Biochemist: A phenylalanine on a strand of the lasso peptide biosynthesis B2 protein from Colwelliaceae catches my eye. That protein, or a domain of it, is the target, and the partner is a 63-residue minibinder.

Target: MSNSTSKISKLFSLSFNEYKILLKSWILYAKWDWRVSKQSYKKWQKHVVSQTASTELETNTLANSNDANKILAIINLNEMAGRNHYKHMNCLRRCLSQKELLNSFNIETKLHLGVKFVDGKLAAHSWLSSNNQIINDSAEVISTYKELKTSNDQSTLALLK

Starting binder: MSEEEEKRMILRRIMRIILKLGMSERDAAEMIREIANGASLEQMRRVLEDFEKMLEFPYGEVQ

Backbone model:
Amino acid sequence: MSNSTSKISKLFSLSFNEYKILLKSWILYAKWDWRVSKQSYKKWQKHVVSQTASTELETNTLANSNDANKILAIINLNEMAGRNHYKHMNCLRRCLSQKELLNSFNIETKLHLGVKFVDGKLAAHSWLSSNNQIINDSAEVISTYKELKTSNDQSTLALLK
Amino acid sequence: MSEEEEKRMILRRIMRIILKLGMSERDAAEMIREIANGASLEQMRRVLEDFEKMLEFPYGEVQ
């Protein structure tokens, strides 16, 4: 096994297109950090809904095995950008950045929210799925949370209320 | 009201909220059990406040 290969040498082996995804991801993290930090939920939620409007009505055939590998590669690059940012980027910023990034590749995702009671407090976590598969978190981590199963319809209805 | 009566009232309200937020009945029962066994009254009040915020703003204000 070549796990002793330097992370630095793998970074320098990235293609031009991979560097473009890194840069776009870095910018998306900064944008969503600003929106979530400066705006109320009702204001920034509109940006989430508008991103997905066209893709929910059209089944994209890119959700096959090639898309699964492509999604994994894009997510890995995005998370590399998130780890190398000016502040810690929490799971919500991660999910919003990745949802917008994948949408730019015509890949539809669903945002999930879960909660658990730990150490006398409520903890919340968010993650993404595509074609009912978790794409940006481990199933082990997700299994510790109890999901609040909000559909896209429920999210829209919560906004209208 | 006694402390135990207030705890029961809070747990009932939490149960209603988490079912409204779409938690399954199985998961809701388990969460209520966990809170009932592991939380002080003050912690239950804070958990209720967090869920009430989530009911108004389901993605944004609980970390």
């Amino acid at each position: 096994m070549s796990n002793s290969t330097s992370k630095i040498s793998k970074l320098f082996s990235l293609s031009f297109n991979e560097y473009k995804i890194l840069l776009k991801s870095w910018i998306l993290y900064a944008k969503w950090d600003w929106r979530v930090s400066k705006q109320s939920y009702k204001k920034w939620q509109k940006h989430v809904v508008s991103q997905t409007a066209s893709t929910e009505l059209e089944t994209n055939t890119l959700a096959n095995s090639n898309d699964a590998n492509k999604i994994l590669a894009i997510i890995n690059l995005n998370e590399m950008a998130g780890r190398n940012h000016y502040k810690h980027m929490n799971c919500l910023r991660r999910c919003l950045s990745q949802k917008e990034l994948l949408n730019s590749f015509n890949i539809e995702t669903k945002l999930h929210l879960g909660v658990k009671f730990v150490d006398g407090k409520l903890a919340a976590h968010s993650w993404l799925s595509s074609n009912n598969q978790i794409i940006n978190d481990s199933a082990e981590v997700i299994s510790t949370y109890k999901e609040l199963k909000t559909s896209n319809d429920q999210s829209t209805l919560a906004l209208l209320k | 009201m006694s402390e135990e009566e207030e705890k029961r009232m809070i747990l009932r309200r939490i149960m209603r909220i988490i079912l409204k937020l779409g938690m399954s009945e199985r998961d809701a029962a388990e969460m209520i059990r966990e809170i009932a066994n592991g939380a002080s009254l003050e912690q239950m009040r804070r958990v209720l406040e967090d869920f009430e915020k989530m009911l108004e703003f389901p993605y944004g204000e609980v970390q």

Structural biologist: That is target F117, which meets binder I35, A39 and V47. Every structure and outcome here is computed, not measured. Each mutant is compared with the reference, the best binder so far.

Biochemist: What does A39E+Y59K do?

Structural biologist: It is predicted to be very damaging. Loop residue E39 still touches target F117, but K59 loses the tyrosine's packing against target L111 and L113, and the binder shifts. Both swaps put charge near hydrophobic surface, so either could be responsible.

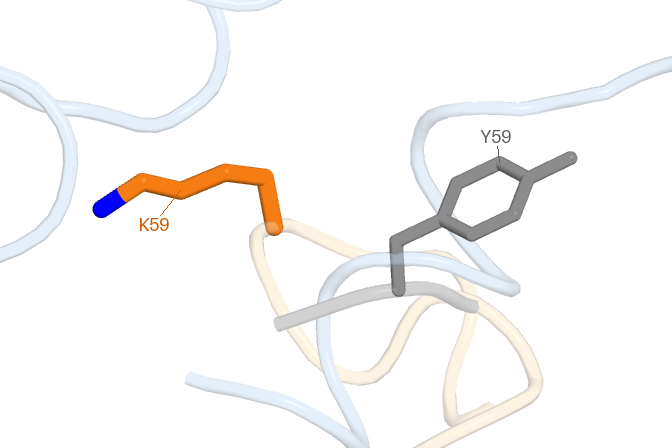
Y59K, with the old binder overlaid on the new pose and no target residue close enough to draw; close-ups show old side chains gray, new ones orange and target residues blue. Throughout, dashed lines are the polar contacts of just the one model drawn; a bond that most other predictions lack is treated as absent in the text.

Biochemist: And M31W, in helix 2?

Structural biologist: Binding is predicted to weaken sharply. The tryptophan keeps methionine's contacts with target V115, K116 and K146, adds F117 and L122, and hydrogen-bonds to V115's backbone. Yet the pose moves, and the salt bridge to K146 passes from binder E34 to E30. The ring may fit only by displacing the binder.

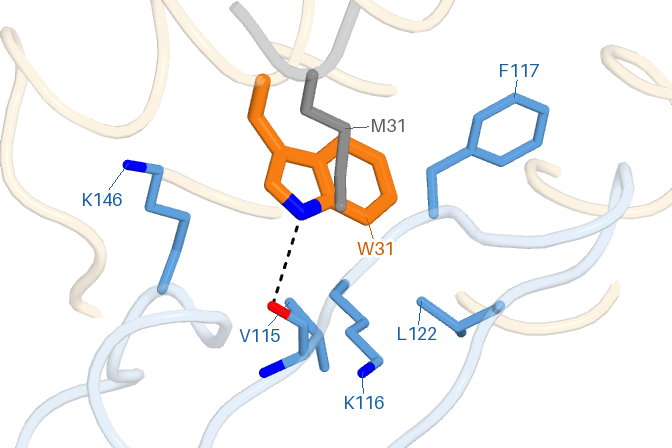
M31W with target V115, K116, F117, L122 and K146.

Biochemist: How about A39W+D50Y?

Structural biologist: The pair is predicted to be severely damaging. A39 lay against target F117 and D50, in helix 3, grazed L122. Now no reliable pose emerges, so crowding is only a guess.

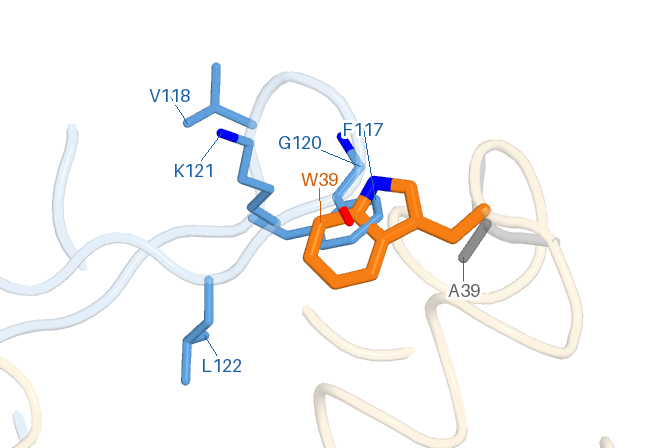
A39W overlaid on the earlier pose, with target F117, V118, G120, K121 and L122.

Biochemist: Q63W, at the C-terminus?

Structural biologist: That is predicted to be tolerated, with no real change. Neither side chain holds a steady target contact.

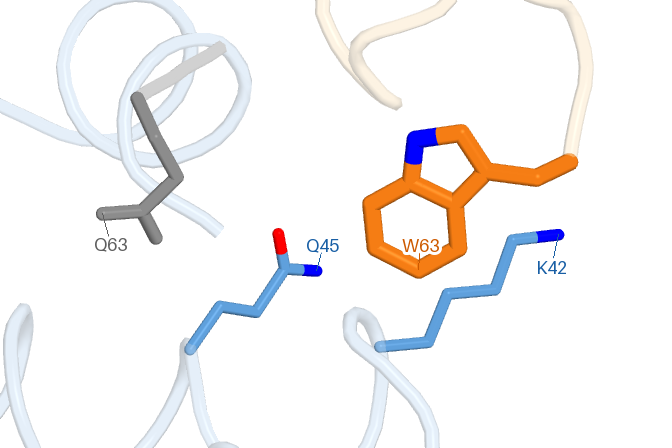
Q63W near target K42 and Q45, with the old binder overlaid on the new pose.

Biochemist: What about A39I alone?

Structural biologist: It is predicted to weaken binding. Isoleucine still meets target F117, but binder Q43 leaves target G120 and binder F51 leaves target V115. A branched side chain may prop the surfaces apart where alanine lets them close.

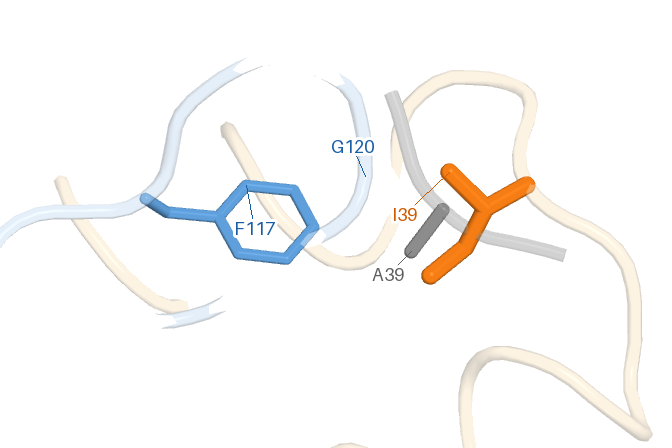
A39I with target F117 and G120.

Biochemist: F57Y, in the tail loop?

Structural biologist: Predicted binding is essentially unchanged. The ring loses its contact with target Y41, while binder L21 gains a backbone hydrogen bond to target K149. The reference stays.

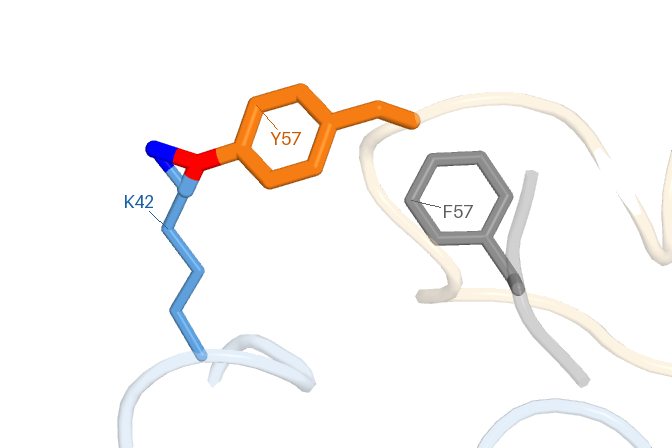
F57Y near target K42, with the old binder overlaid on the new pose.

Biochemist: And D50R?

Structural biologist: This swap is predicted to be advantageous, and becomes the reference. Where aspartate only brushed target L122, arginine packs against it and hydrogen-bonds to its backbone, plausibly because it has both reach and a donor tip. Binder Y59 also gains target W44 and S151.

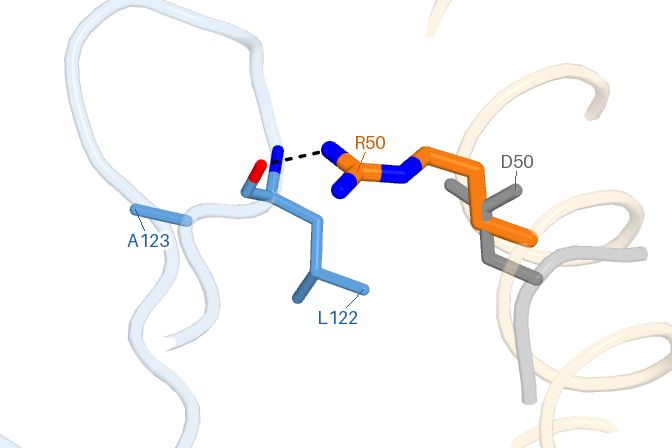
D50R with target L122 and A123.

Biochemist: What happens with M23W+E30Q?

Structural biologist: A large weakening of binding is predicted. Loop residue 23 keeps target K146 and L148 and adds V115, while Q30 lets go of K146. Binder D27 now forms a salt bridge with that lysine, but binder G22 loses its backbone bond to target K149, and binder M31 loses V115 and K146. The tryptophan may crowd its neighbors, though neither swap is isolated.

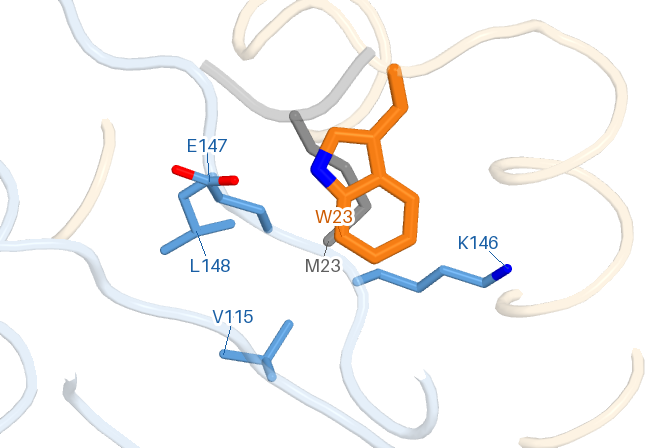
M23W with target V115, K146, E147 and L148.

Biochemist: R50M?

Structural biologist: It is predicted to be damaging. Methionine still packs against target L122 but cannot donate the hydrogen bond, and binder Y59 loses target S151. That suggests arginine's polar tip matters beyond its length.

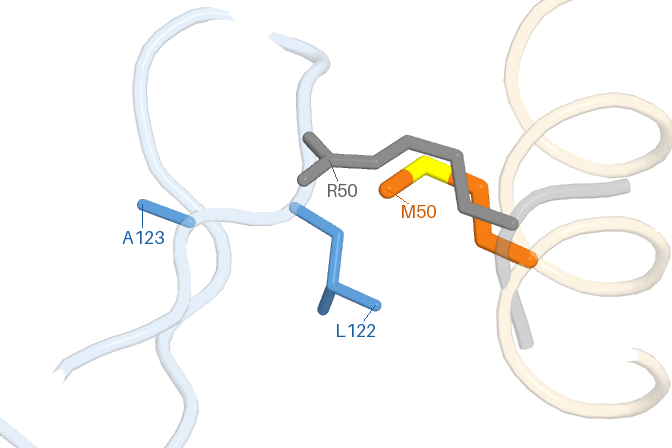
R50M with target L122 and A123.

Biochemist: How does E34G+M54R fare?

Structural biologist: Together they are predicted to weaken binding, and the pose shifts. Glycine gives up the salt bridge to target K146, which binder E30 takes over. In helix 3, arginine abandons methionine's packing on target L113 and V115, merely skimming L159 and K161. Charge probably suits that hydrophobic patch poorly, but glycine could also loosen helix 2.

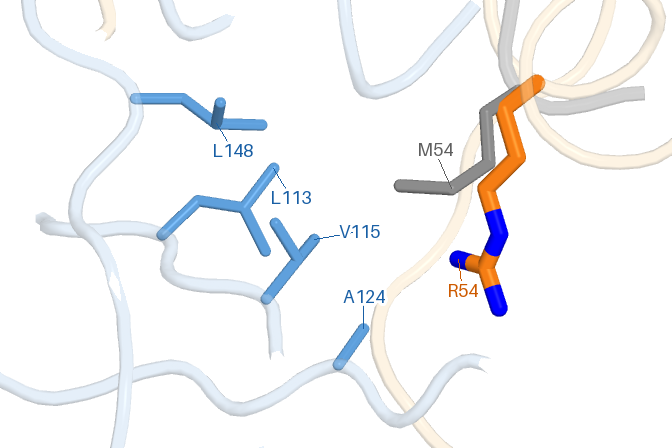
M54R with target L113, V115, A124 and L148.

Biochemist: E56L, also in helix 3?

Structural biologist: Leucine is predicted to be tolerated, without gain. Like glutamate, it scarcely reaches target Y41.

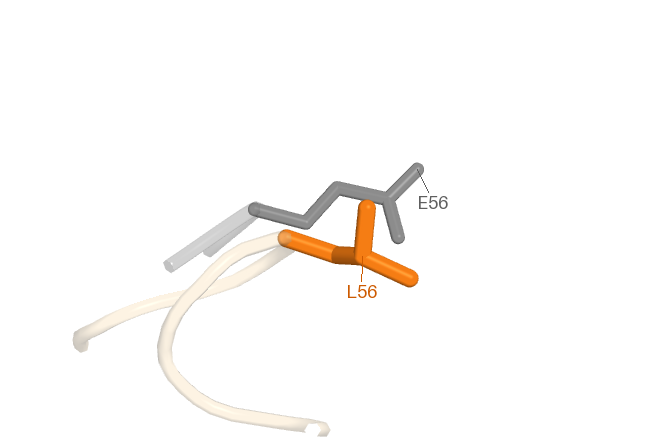
E56L, with no target residue close enough to draw.

Biochemist: And Q43T+V62H?

Structural biologist: This mutant is predicted to be damaging. Residue 43, in helix 3, trades target G120 for F117, and tail residue 62 loses target L92. The binder moves, breaking the hydrogen bonds from its L21 and Y59 to target T150 and S151, respectively. Histidine may be too polar there, but the swaps cannot be separated.

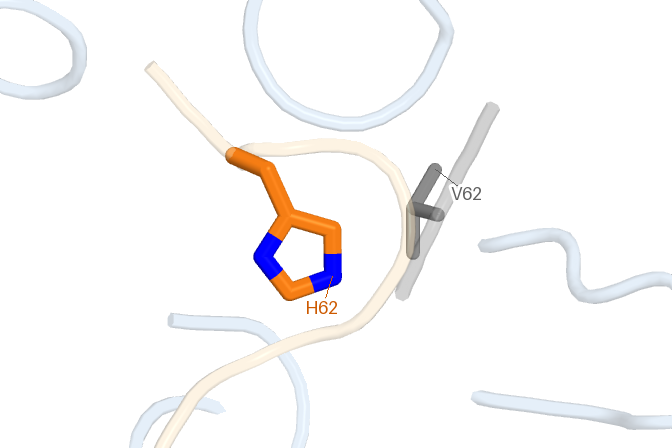
V62H, with the old binder overlaid on the new pose and no target residue close enough to draw.

Biochemist: What about F57Y+V62L?

Structural biologist: The pair is predicted to strengthen binding and becomes the reference, retaining R50. Y57 keeps target Y41 and replaces packing on W44 with a hydrogen bond. Valine touched only target L92; leucine also reaches C91, A124, H125 and S126, and its backbone bonds to N90. Binder P58, E61 and Q63 gain contacts too. F57Y alone was neutral before R50 arrived, which points toward leucine seating the tail without proving it.

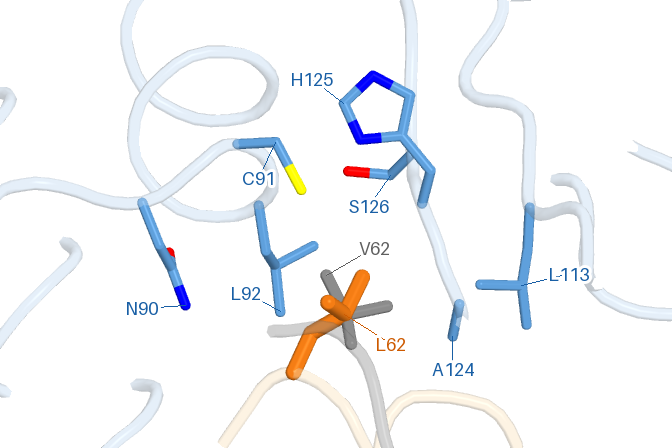
V62L with target N90, C91, L92, L113, A124, H125 and S126.

Biochemist: Y57N+Y59L?

Structural biologist: Weaker binding is predicted. N57 keeps target Y41 but loses the bond to W44. L59 retains target Y41, W44, L92 and L111, but loses L113 and S151, hydrogen bond included. The new contacts of binder P58, E61 and Q63 go too. Shorter side chains seem unable to span this surface, though their separate effects are unknown.

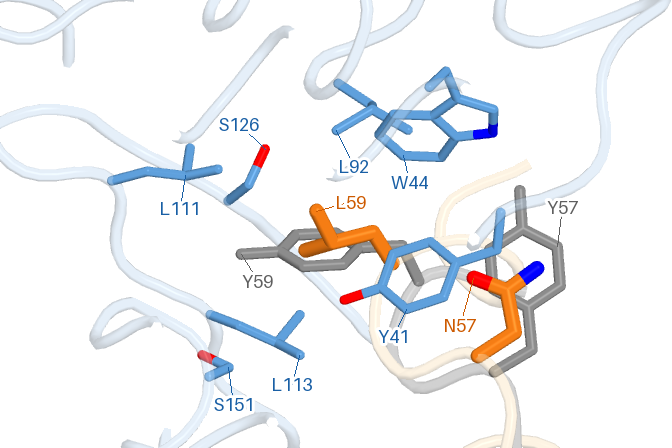
Y59L and Y57N with target Y41, W44, L92, L111, L113, S126 and S151.

Biochemist: And L21I+Y57F?

Structural biologist: That is predicted to be highly damaging. In helix 1, residue 21 still packs against target L148 but loses its backbone hydrogen bonds to K149 and T150. F57 returns to packing on target W44 instead of bonding to it. Isoleucine's branch close to the main chain may spoil the backbone pairing, although the lost hydroxyl could contribute.

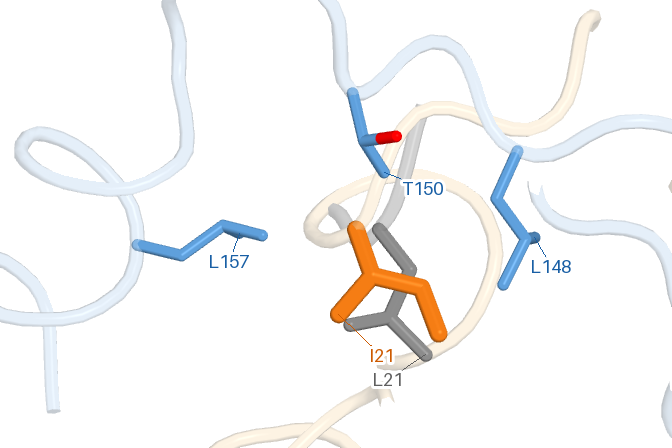
L21I with target L148, T150 and L157.

Biochemist: What does G22A+Q43R do?

Structural biologist: It is predicted to weaken binding greatly. Loop residue 22 now just packs against target K149, losing its backbone bond, and R43 hardly touches target G120. Binder L21 loses its bonds to target T150, and E30 replaces E34 in the salt bridge. Glycine may permit a backbone shape that alanine resists, but arginine could share the blame.

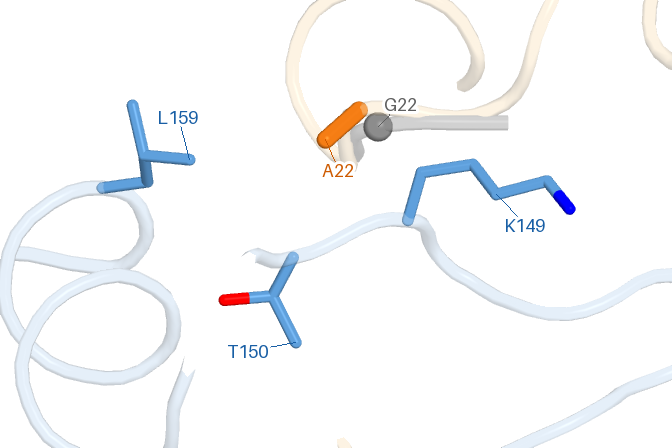
G22A with target K149, T150 and L159.

Biochemist: Which design comes out best?

Structural biologist: The one carrying D50R+F57Y+V62L. It is predicted to bind far more strongly than the start, with a confidently modelled interface.

Final binder: MSEEEEKRMILRRIMRIILKLGMSERDAAEMIREIANGASLEQMRRVLERFEKMLEYPYGELQ

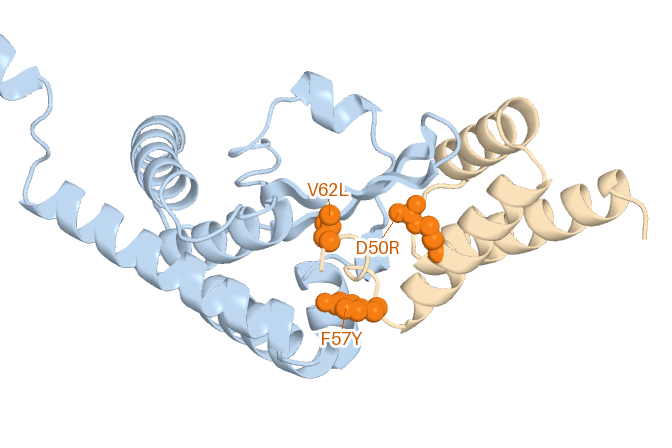
The final complex, with the target pale blue, the binder pale orange and side chains changed from the start as orange spheres.

Biochemist: So what does this target want from a binder?

Structural biologist: The predictions favor binder L21 and G22 pairing through their backbones with target K149 and T150, and an acidic E34 facing target K146. They favor hydrophobic M23, M31, I35, V47, F51 and M54 over target L148, V115, F117 and L122, with a small residue at binder position 39. Position 50 suits a long donor that reaches target L122's backbone. In the tail, they favor tyrosines at 57 and 59 against target Y41 and W44, and leucine at 62 beside target L92 and H125.

They argue against extra bulk at binder positions 31 and 39. Less certainly, since those swaps came in pairs, avoid bulk at 23, charge at 54 or 59, histidine at 62, and changes at 21 or 22. Added contacts seem to help only when the existing fit survives.